# A nanobody against a CYTH domain protein

A phenylalanine stands out at this site on a CYTH domain-containing protein from Tissierellia, its ring flanked by prolines in a loop. Other loops and short helices nearby offer a mix of hydrophobic and charged side chains.

Target: MLEKEIEVKVLGFEIQDYINMVEKIGAKKISTEEQVNHRFVDAKTEGESYLRLREVDGKGYFTLKERSSSQNARVNSELTTEISEPKTFLEIADKLGIIYTSESKKRIKYVLEDFVFDIDKWSDGVYPFPYMEIEAKSTEALQSIIARLGISEEHISTKSIKELKDSLKSL

Starting nanobody: QVQLQESGGGLVQAGGSLRLSCVASGRTVRLRLSVWFRQAPGKERKFVAAIEFGLTYYAESVKGRFTISRDNAKNTVHLQMNSLKPEDTAVYYCHSTTYRGDAGYWGKGTQVTVSS

In silico complex, binder last:
């Protein structure tokens, strides 16, 4: 199923600050997830798209993520299918010599109206700071919710987590 | 454009302290992420410490000894280096990205030499 994400990242606060912000405007907590994300490294997926197997609660979600940009927001197209046995999937990849990296992430999900707020923290060796993603139905809605949260523009980013991580490596 | 200038390097005995500064000048853009790197002779440039807004992160080798901070009013990033060891000898570079910039800006580096 092809899905579009229209989102921004909020940077520069602690996890509890993000929780307080969204709860103050009435968002409801939906879940806390411990994810293992496997990103498949292939020359053809560099740059604008990539393949990911996400493990959560014993299930796998295999996604082709294709990036496109718009003014003031990050727009992604996602095509996802469930993998019933993600460990077997990875074993097949290993036997074929397919290269992937694996990283853990904790996600706290909140919802308000048509907005999704994902408060993320990666494990060591990835981007070290917590951040919040805000997903909306349109860029106009996204700007509206940012204003409701009282978040100044300097805390808003349209960079992917890979781009943020790469800023720390710089070499 | 934005220009970064490091200062505060020099020669110091092991166990001593130095305070590096990195001053941003030029256009009035807000810096978001600032990072200190260091490069020892013949080695790759290595991450030391980062600050994004008020959040900090350190390489394990310097945690507890170094402190990164930022003075937003002066567009200056500092690295306070305490309990210096000879292995801290390197050229130290600051690197900063702007709120909307895709590319960052590098300073020219400042030499730190720790004698035993």
């Amino acid at each position: 199923m092809l899905e579009k994400e229209i989102e921004v990242k909020v940077l520069g606060f602690e996890i509890q600050d993000y929780i307080n912000m969204v709860e103050k405007i009435g968002a409801k907590k939906i879940s806390t997830e411990e994810q293992v994300n496997h990103r498949f490294v292939d020359a053809k997926t560099e740059g604008e798209s990539y393949l990911r197997l996400r493990e959560v609660d014993g299930k796998g979600y295999f996604t082709l993520k294709e990036r496109s940009s718009s003014q003031n927001a990050r727009v992604n197209s996602e095509l996802t299918t469930e993998i019933s046995e993600p460990k077997t999937f990875l074993e097949i990849a290993d036997k074929l010599g397919i290269i992937y990296t694996s990283e853990s992430k904790k996600r706290i999900k909140y919802v308000l109206e048509d907005f999704v707020f994902d408060i993320d923290k990666w494990s060591d060796g990835v981007y070290p700071f917590p951040y919040m993603e805000i997903e909306a139905k349109s860029t106009e809605a996204l700007q509206s919710i940012i204003a409701r949260l009282g978040i100044s523009e300097e805390h808003i980013s349209t960079k992917s987590i890979k781009e943020l991580k790469d800023s720390l490596k710089s070499l | 454009q934005v220009q970064l200038q490091e200062s505060g390097g020099g020669l110091v005995q092991a166990g001593g302290s130095l305070r590096l500064s990195c001053v941003a000048s030029g256009r009035t853009v807000r810096l978001r992420l600032s990072v200190w790197f260091r490069q020892a002779p013949g080695k790759e440039r290595k991450f030391v410490a980062a600050i994004e807004f008020g959040l900090t992160y350190y390489a394990e080798s310097v945690k507890g000894r170094f402190t990164i901070s930022r003075d937003n009013a002066k567009n200056t990033v500092h690295l306070q280096m305490n309990s210096l060891k000879p292995e801290d000898t390197a050229v130290y570079y600051c690197h900063s990205t702007t709120y909307r910039g895709d590319a960052g800006y590098w300073g020219k580096g400042t030499q730190v030499t720790v004698s035993s």

Every structure and binding outcome here is a computed prediction, and none comes from an experiment. Numbering runs sequentially along each chain and follows no antibody scheme. Each candidate makes one substitution in the current lead, the best design so far, and is compared with it.

## CDR2 around the target's Phe129

What does L55V do, given that the binder's Leu55 rests against the target's Gly12, Phe13, Glu14 and Phe129?

Result: The candidate is predicted to bind far more weakly, and no reliable pose emerges. Valine is shorter and branches next to the backbone, so it probably cannot bridge these target loops as leucine does.

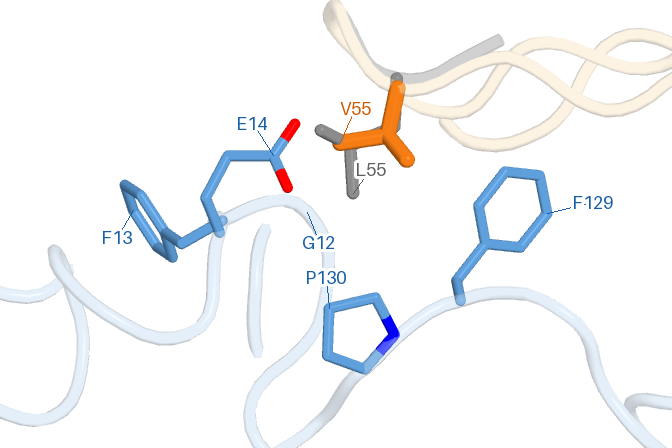
L55V beside the target's Gly12, Phe13, Glu14 and Phe129, with the old side chain gray, the new one orange and target residues blue. Here and below, any dashes link polar atoms that lie close in one sampled model; the text follows the consensus of the predictions, so the two can differ.

How does T56E fare, where the binder's threonine only grazes the target's Phe129?

Result: The modelled interaction gets weaker, and the binder's placement becomes uncertain. A negative charge may be unwelcome near the ring, but so marginal a contact does little to explain the loss.

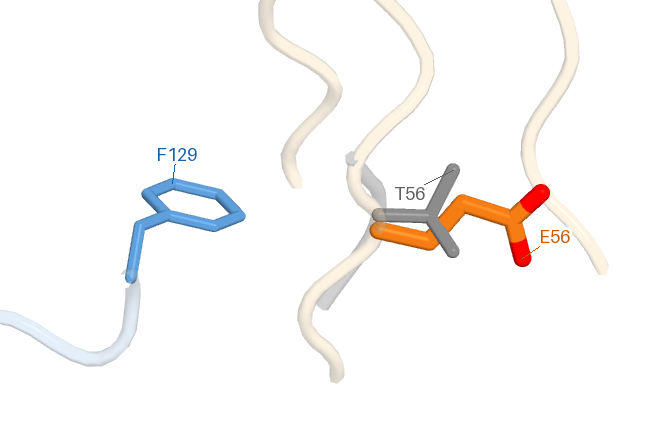
T56E near the target's Phe129.

What happens with L55G, which removes the binder side chain lying on the target's Gly12, Phe13, Glu14 and Phe129?

Result: Predicted binding is greatly reduced, with no dependable pose. Like valine, glycine presumably leaves the space between the loops unfilled. The starting design remains the current lead.

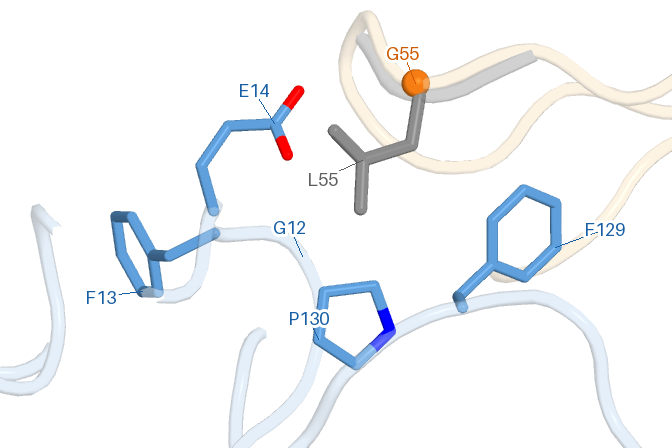
L55G laid onto the earlier design's pose, with the target's Gly12, Phe13, Glu14 and Phe129.

## CDR3 near the target's Glu154 and Lys159

The binder's Tyr99 leans on the target's Glu154, so what follows from Y99L?

Result: This candidate comes out ahead in the prediction and becomes the current lead. Leucine keeps the contact with Glu154. A smaller side chain may fit more easily than the tyrosine ring, though the contacts alone do not show why.

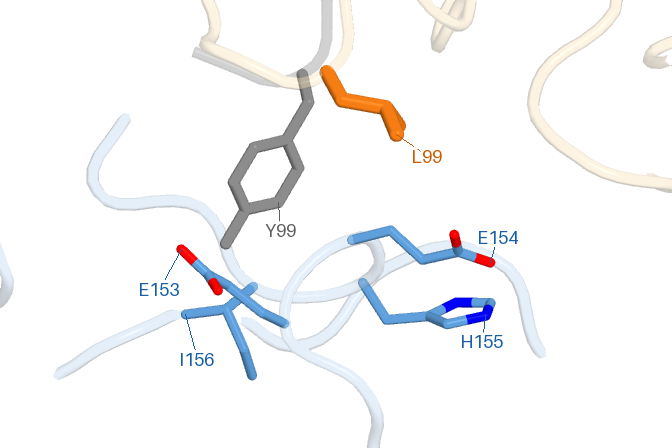
Y99L beside the target's Glu153, Glu154, His155 and Ile156.

What is the effect of G101S, where the backbone of the binder's glycine hydrogen-bonds to the target's Lys159?

Result: Predicted binding is essentially unchanged. Serine makes no lasting contact with the target, which suggests that the bond matters little in this design. The current lead keeps glycine.

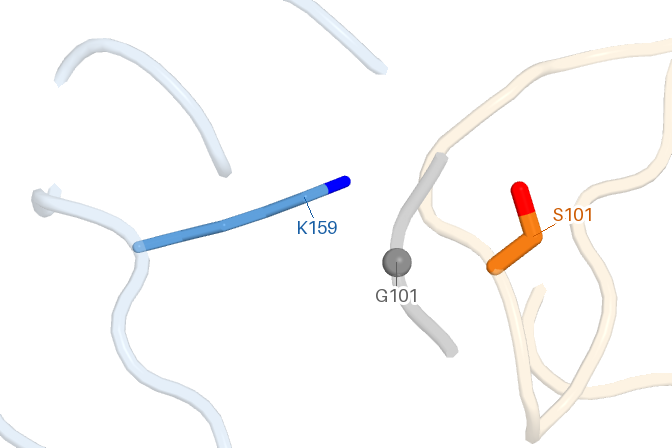
G101S near the target's Lys159.

## CDR2 between the target's Leu11 and His155

The binder's Phe53 touches the target's Leu11, Gly12, Glu154 and His155; how does F53I compare?

Result: It is predicted to bind more weakly. Isoleucine holds Gly12 and His155 but loses Leu11 and Glu154, while the binder's Glu52 comes against Leu11. Hydrophobicity alone seems insufficient without the breadth of the ring.

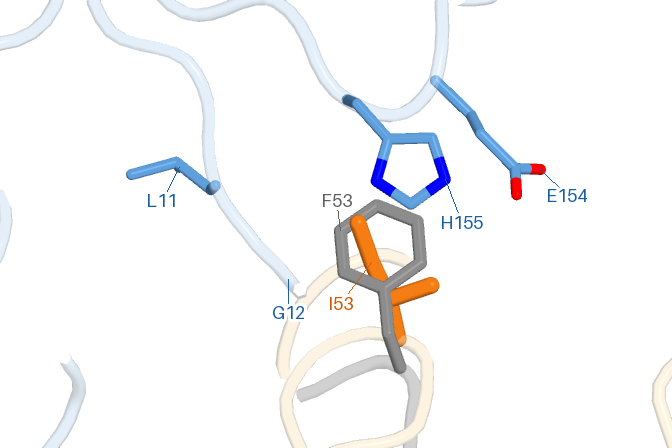
F53I among the target's Leu11, Gly12, Glu154 and His155.

What about F53Q, which puts an amide in place of that ring?

Result: The candidate falls far behind in the prediction and has no well-defined pose. Glutamine has length, but its polar, flexible side chain is probably a poor cover for Leu11 and Gly12.

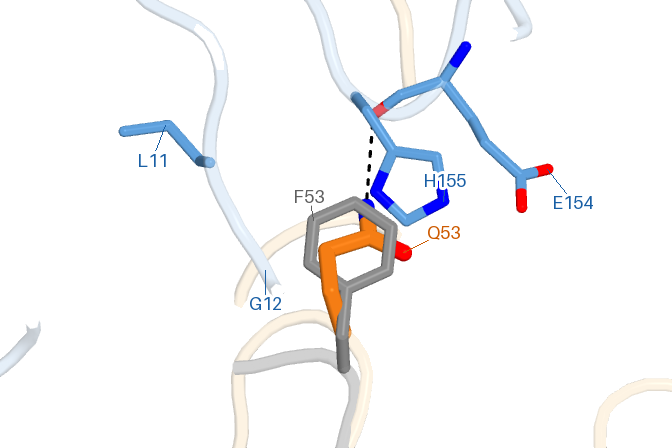
F53Q with the target's Leu11, Gly12, Glu154 and His155.

And F53V, which sets a small hydrophobic side chain in the same spot?

Result: The modelled interaction gets much weaker, again without a trustworthy pose. The order of phenylalanine, isoleucine and valine suggests that hydrophobic bulk matters here. Phe53 stays.

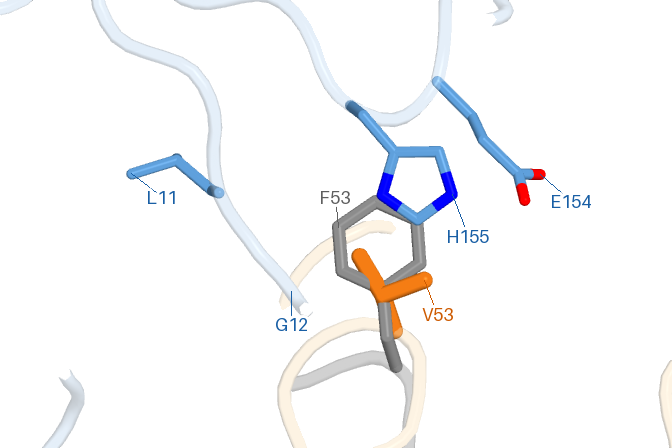
F53V with the target's Leu11, Gly12, Glu154 and His155.

## CDR1 and CDR3 along the target's Glu154 to Lys159

What does R32L change, when the binder's Arg32 hydrogen-bonds to the backbone of the target's Glu154 and Ile156?

Result: Predicted binding is improved, and this becomes the current lead. Leucine gives up those bonds and nestles against the target's Leu11 and Lys159. The binder's Arg30 also gains contact with Glu154, and its Tyr57 with Asp124. Arg32 lay close to Lys159 in the starting design, so the gain probably combines hydrophobic packing with relief from like-charge repulsion.

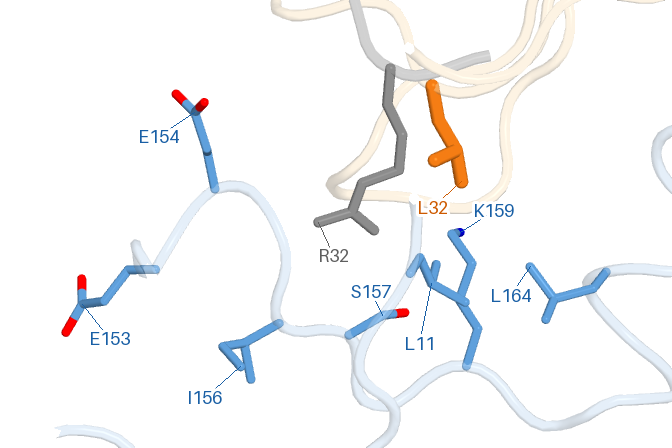
R32L near the target's Leu11, Glu154, Ile156 and Lys159.

How does L99A fare, trimming the binder side chain that rests on the target's Glu154?

Result: It comes out behind in the prediction, so leucine stays. Alanine has no consistent target contact, and the binder's Arg30, Leu32 and Ala50 lose touch with the target's Glu154, Lys159 and Phe129, respectively. In this design, leucine may help steady the wider interface.

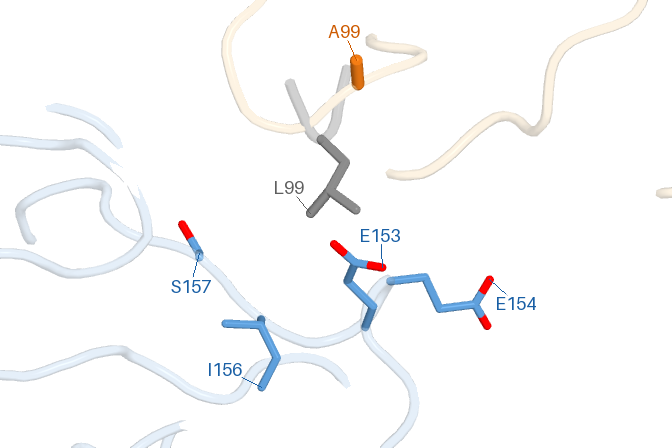
L99A near the target's Glu153, Glu154, Ile156 and Ser157.

## CDR2 beside the target's Tyr127

The binder's Glu52 hydrogen-bonds to the target's Tyr127 and lies against Phe129, so what comes of E52M?

Result: The candidate is predicted to bind more tightly and takes over as the current lead. Methionine loses the hydrogen bond, keeps Phe129 and adds Leu11. The binder's His95 also meets the target's Ser167, and its Thr98 backbone bonds to Lys159. Burying a carboxylate among hydrophobic residues likely costs more than the bond to Tyr127 repays.

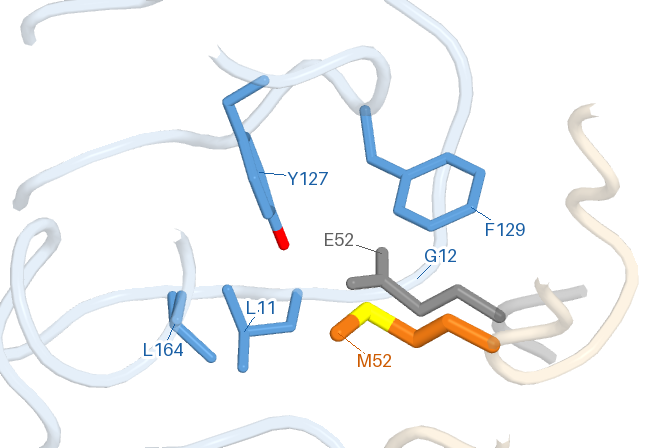
E52M among the target's Leu11, Tyr127 and Phe129.

## CDR3 at the target's Glu154

What does L99A do with Met52 in the binder and Leu99 still on the target's Glu154?

Result: This time predicted binding is about the same, and the current lead stands. Alanine touches the target's Ser157 and bonds to it through its own backbone. The binder's Met52 gains Gly12, and its Arg100 bonds to the backbone of Gln71. Meanwhile the binder's Leu32 loses Lys159, Phe53 loses Leu11 and Tyr57 loses Asp124. The gains appear to offset the losses, so a substitution's cost can depend on the rest of the design.

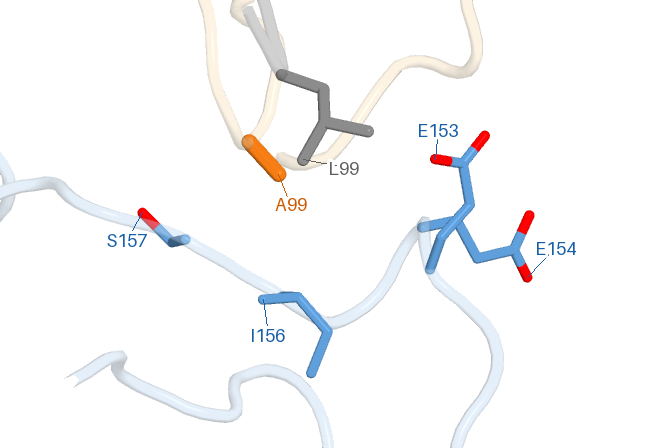
L99A in the Met52 design, near the target's Glu154, Ile156 and Ser157.

What if L99S replaces the same leucine with a small polar residue?

Result: The prediction puts it level with the current lead, which is kept. Serine makes the Ser157 contacts that alanine did and also hydrogen-bonds to the backbone of the target's Ile156. The binder's Met52 again gains Gly12, but Leu32 loses Lys159, Phe53 loses Leu11 and His95 loses Ser167. This looks like another even exchange.

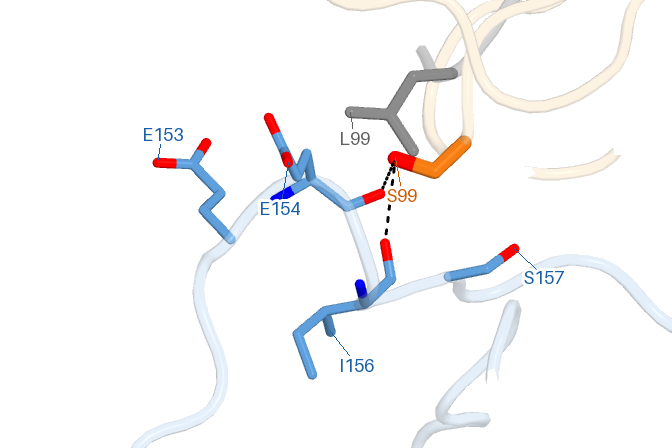
L99S near the target's Glu154, Ile156 and Ser157.

## CDR1 and CDR3 at the target's Leu168 and Lys159

What is the effect of L33P, where the binder's leucine lies against the target's Leu168?

Result: The modelled interaction gets weaker, and Leu33 is retained. Proline touches Ser167 as well as Leu168. The binder's Leu99 gains Leu11 and a backbone bond to Ser157, and its Arg100 bonds to the backbone of Ile156. However, the binder's Leu32 leaves Leu11 and Lys159, and His95 leaves Ser167. Proline's rigid backbone may pull the neighbouring Leu32 out of place.

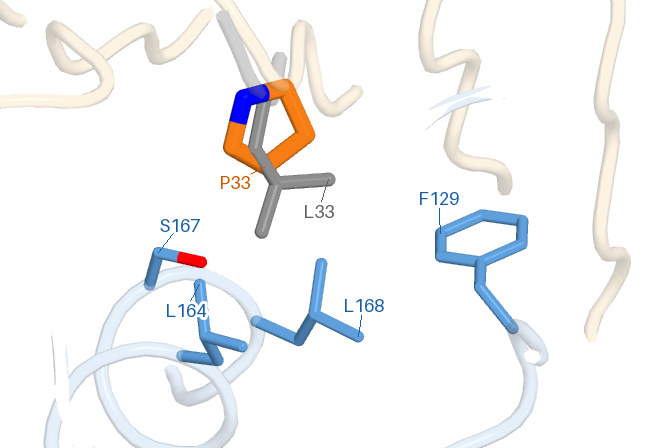
L33P near the target's Leu164, Ser167 and Leu168.

How does G101S fare in a binder carrying Leu32, Met52 and Leu99, with the Gly101 backbone still bonded to the target's Lys159?

Result: Predicted binding is reduced, so glycine stays. The backbone bond survives and the binder's Leu99 gains Leu11, but Leu32 loses Leu11 and Lys159, and Phe53 loses Leu11. Serine may shift CDR3 enough to disturb the packing of Leu32, which was absent when the same substitution was neutral.

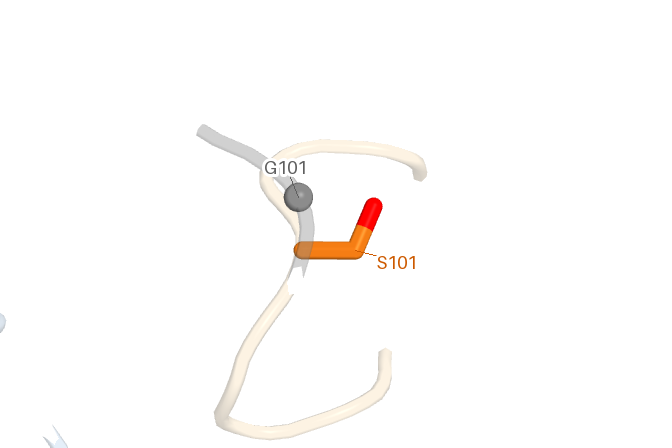
G101S, with no target residue close enough to be drawn.

## The whole interface

The best design carries R32L, E52M and Y99L. It comes out far ahead of the starting nanobody in the prediction, and its interface is modelled with confidence.

Final nanobody: QVQLQESGGGLVQAGGSLRLSCVASGRTVRLLLSVWFRQAPGKERKFVAAIMFGLTYYAESVKGRFTISRDNAKNTVHLQMNSLKPEDTAVYYCHSTTLRGDAGYWGKGTQVTVSS

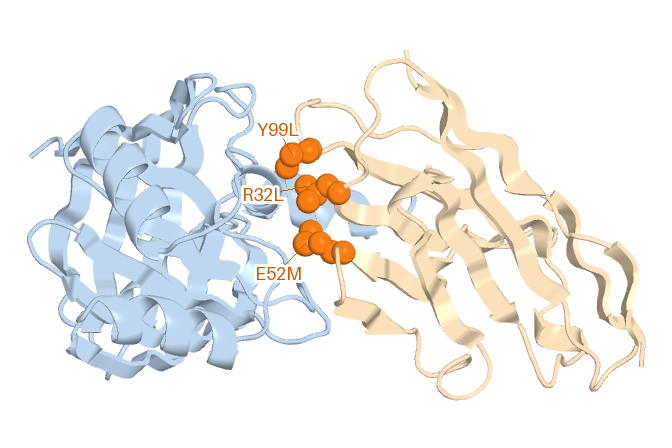
The final complex, with the target pale blue, the binder pale orange and side chains that differ from the start as orange spheres.

## What this target wants from a binder

The predictions favor hydrophobic cover over the target's Leu11, Gly12 and Phe129. In the binder, that means a broad aromatic ring at 53, leucine's reach at 55, and uncharged, hydrophobic side chains such as leucine at 32 and methionine at 52. Those last two outperform charged residues even at the cost of hydrogen bonds.

Near the target's Glu154, leucine at binder position 99 is favored over tyrosine, with alanine or serine comparable in the Met52 design. The binder's Leu33, Val35, Phe37 and Arg45 cover the target from Leu168 to Ser170, its Tyr57 lies on Phe129, and its Arg100 forms a salt bridge with Glu153. Of these, only Leu33 is tested by substitution.

The predictions argue against smaller side chains at binder positions 53 and 55, glutamine at 53, glutamate at 56, proline at 33, and serine at 101 in the final design.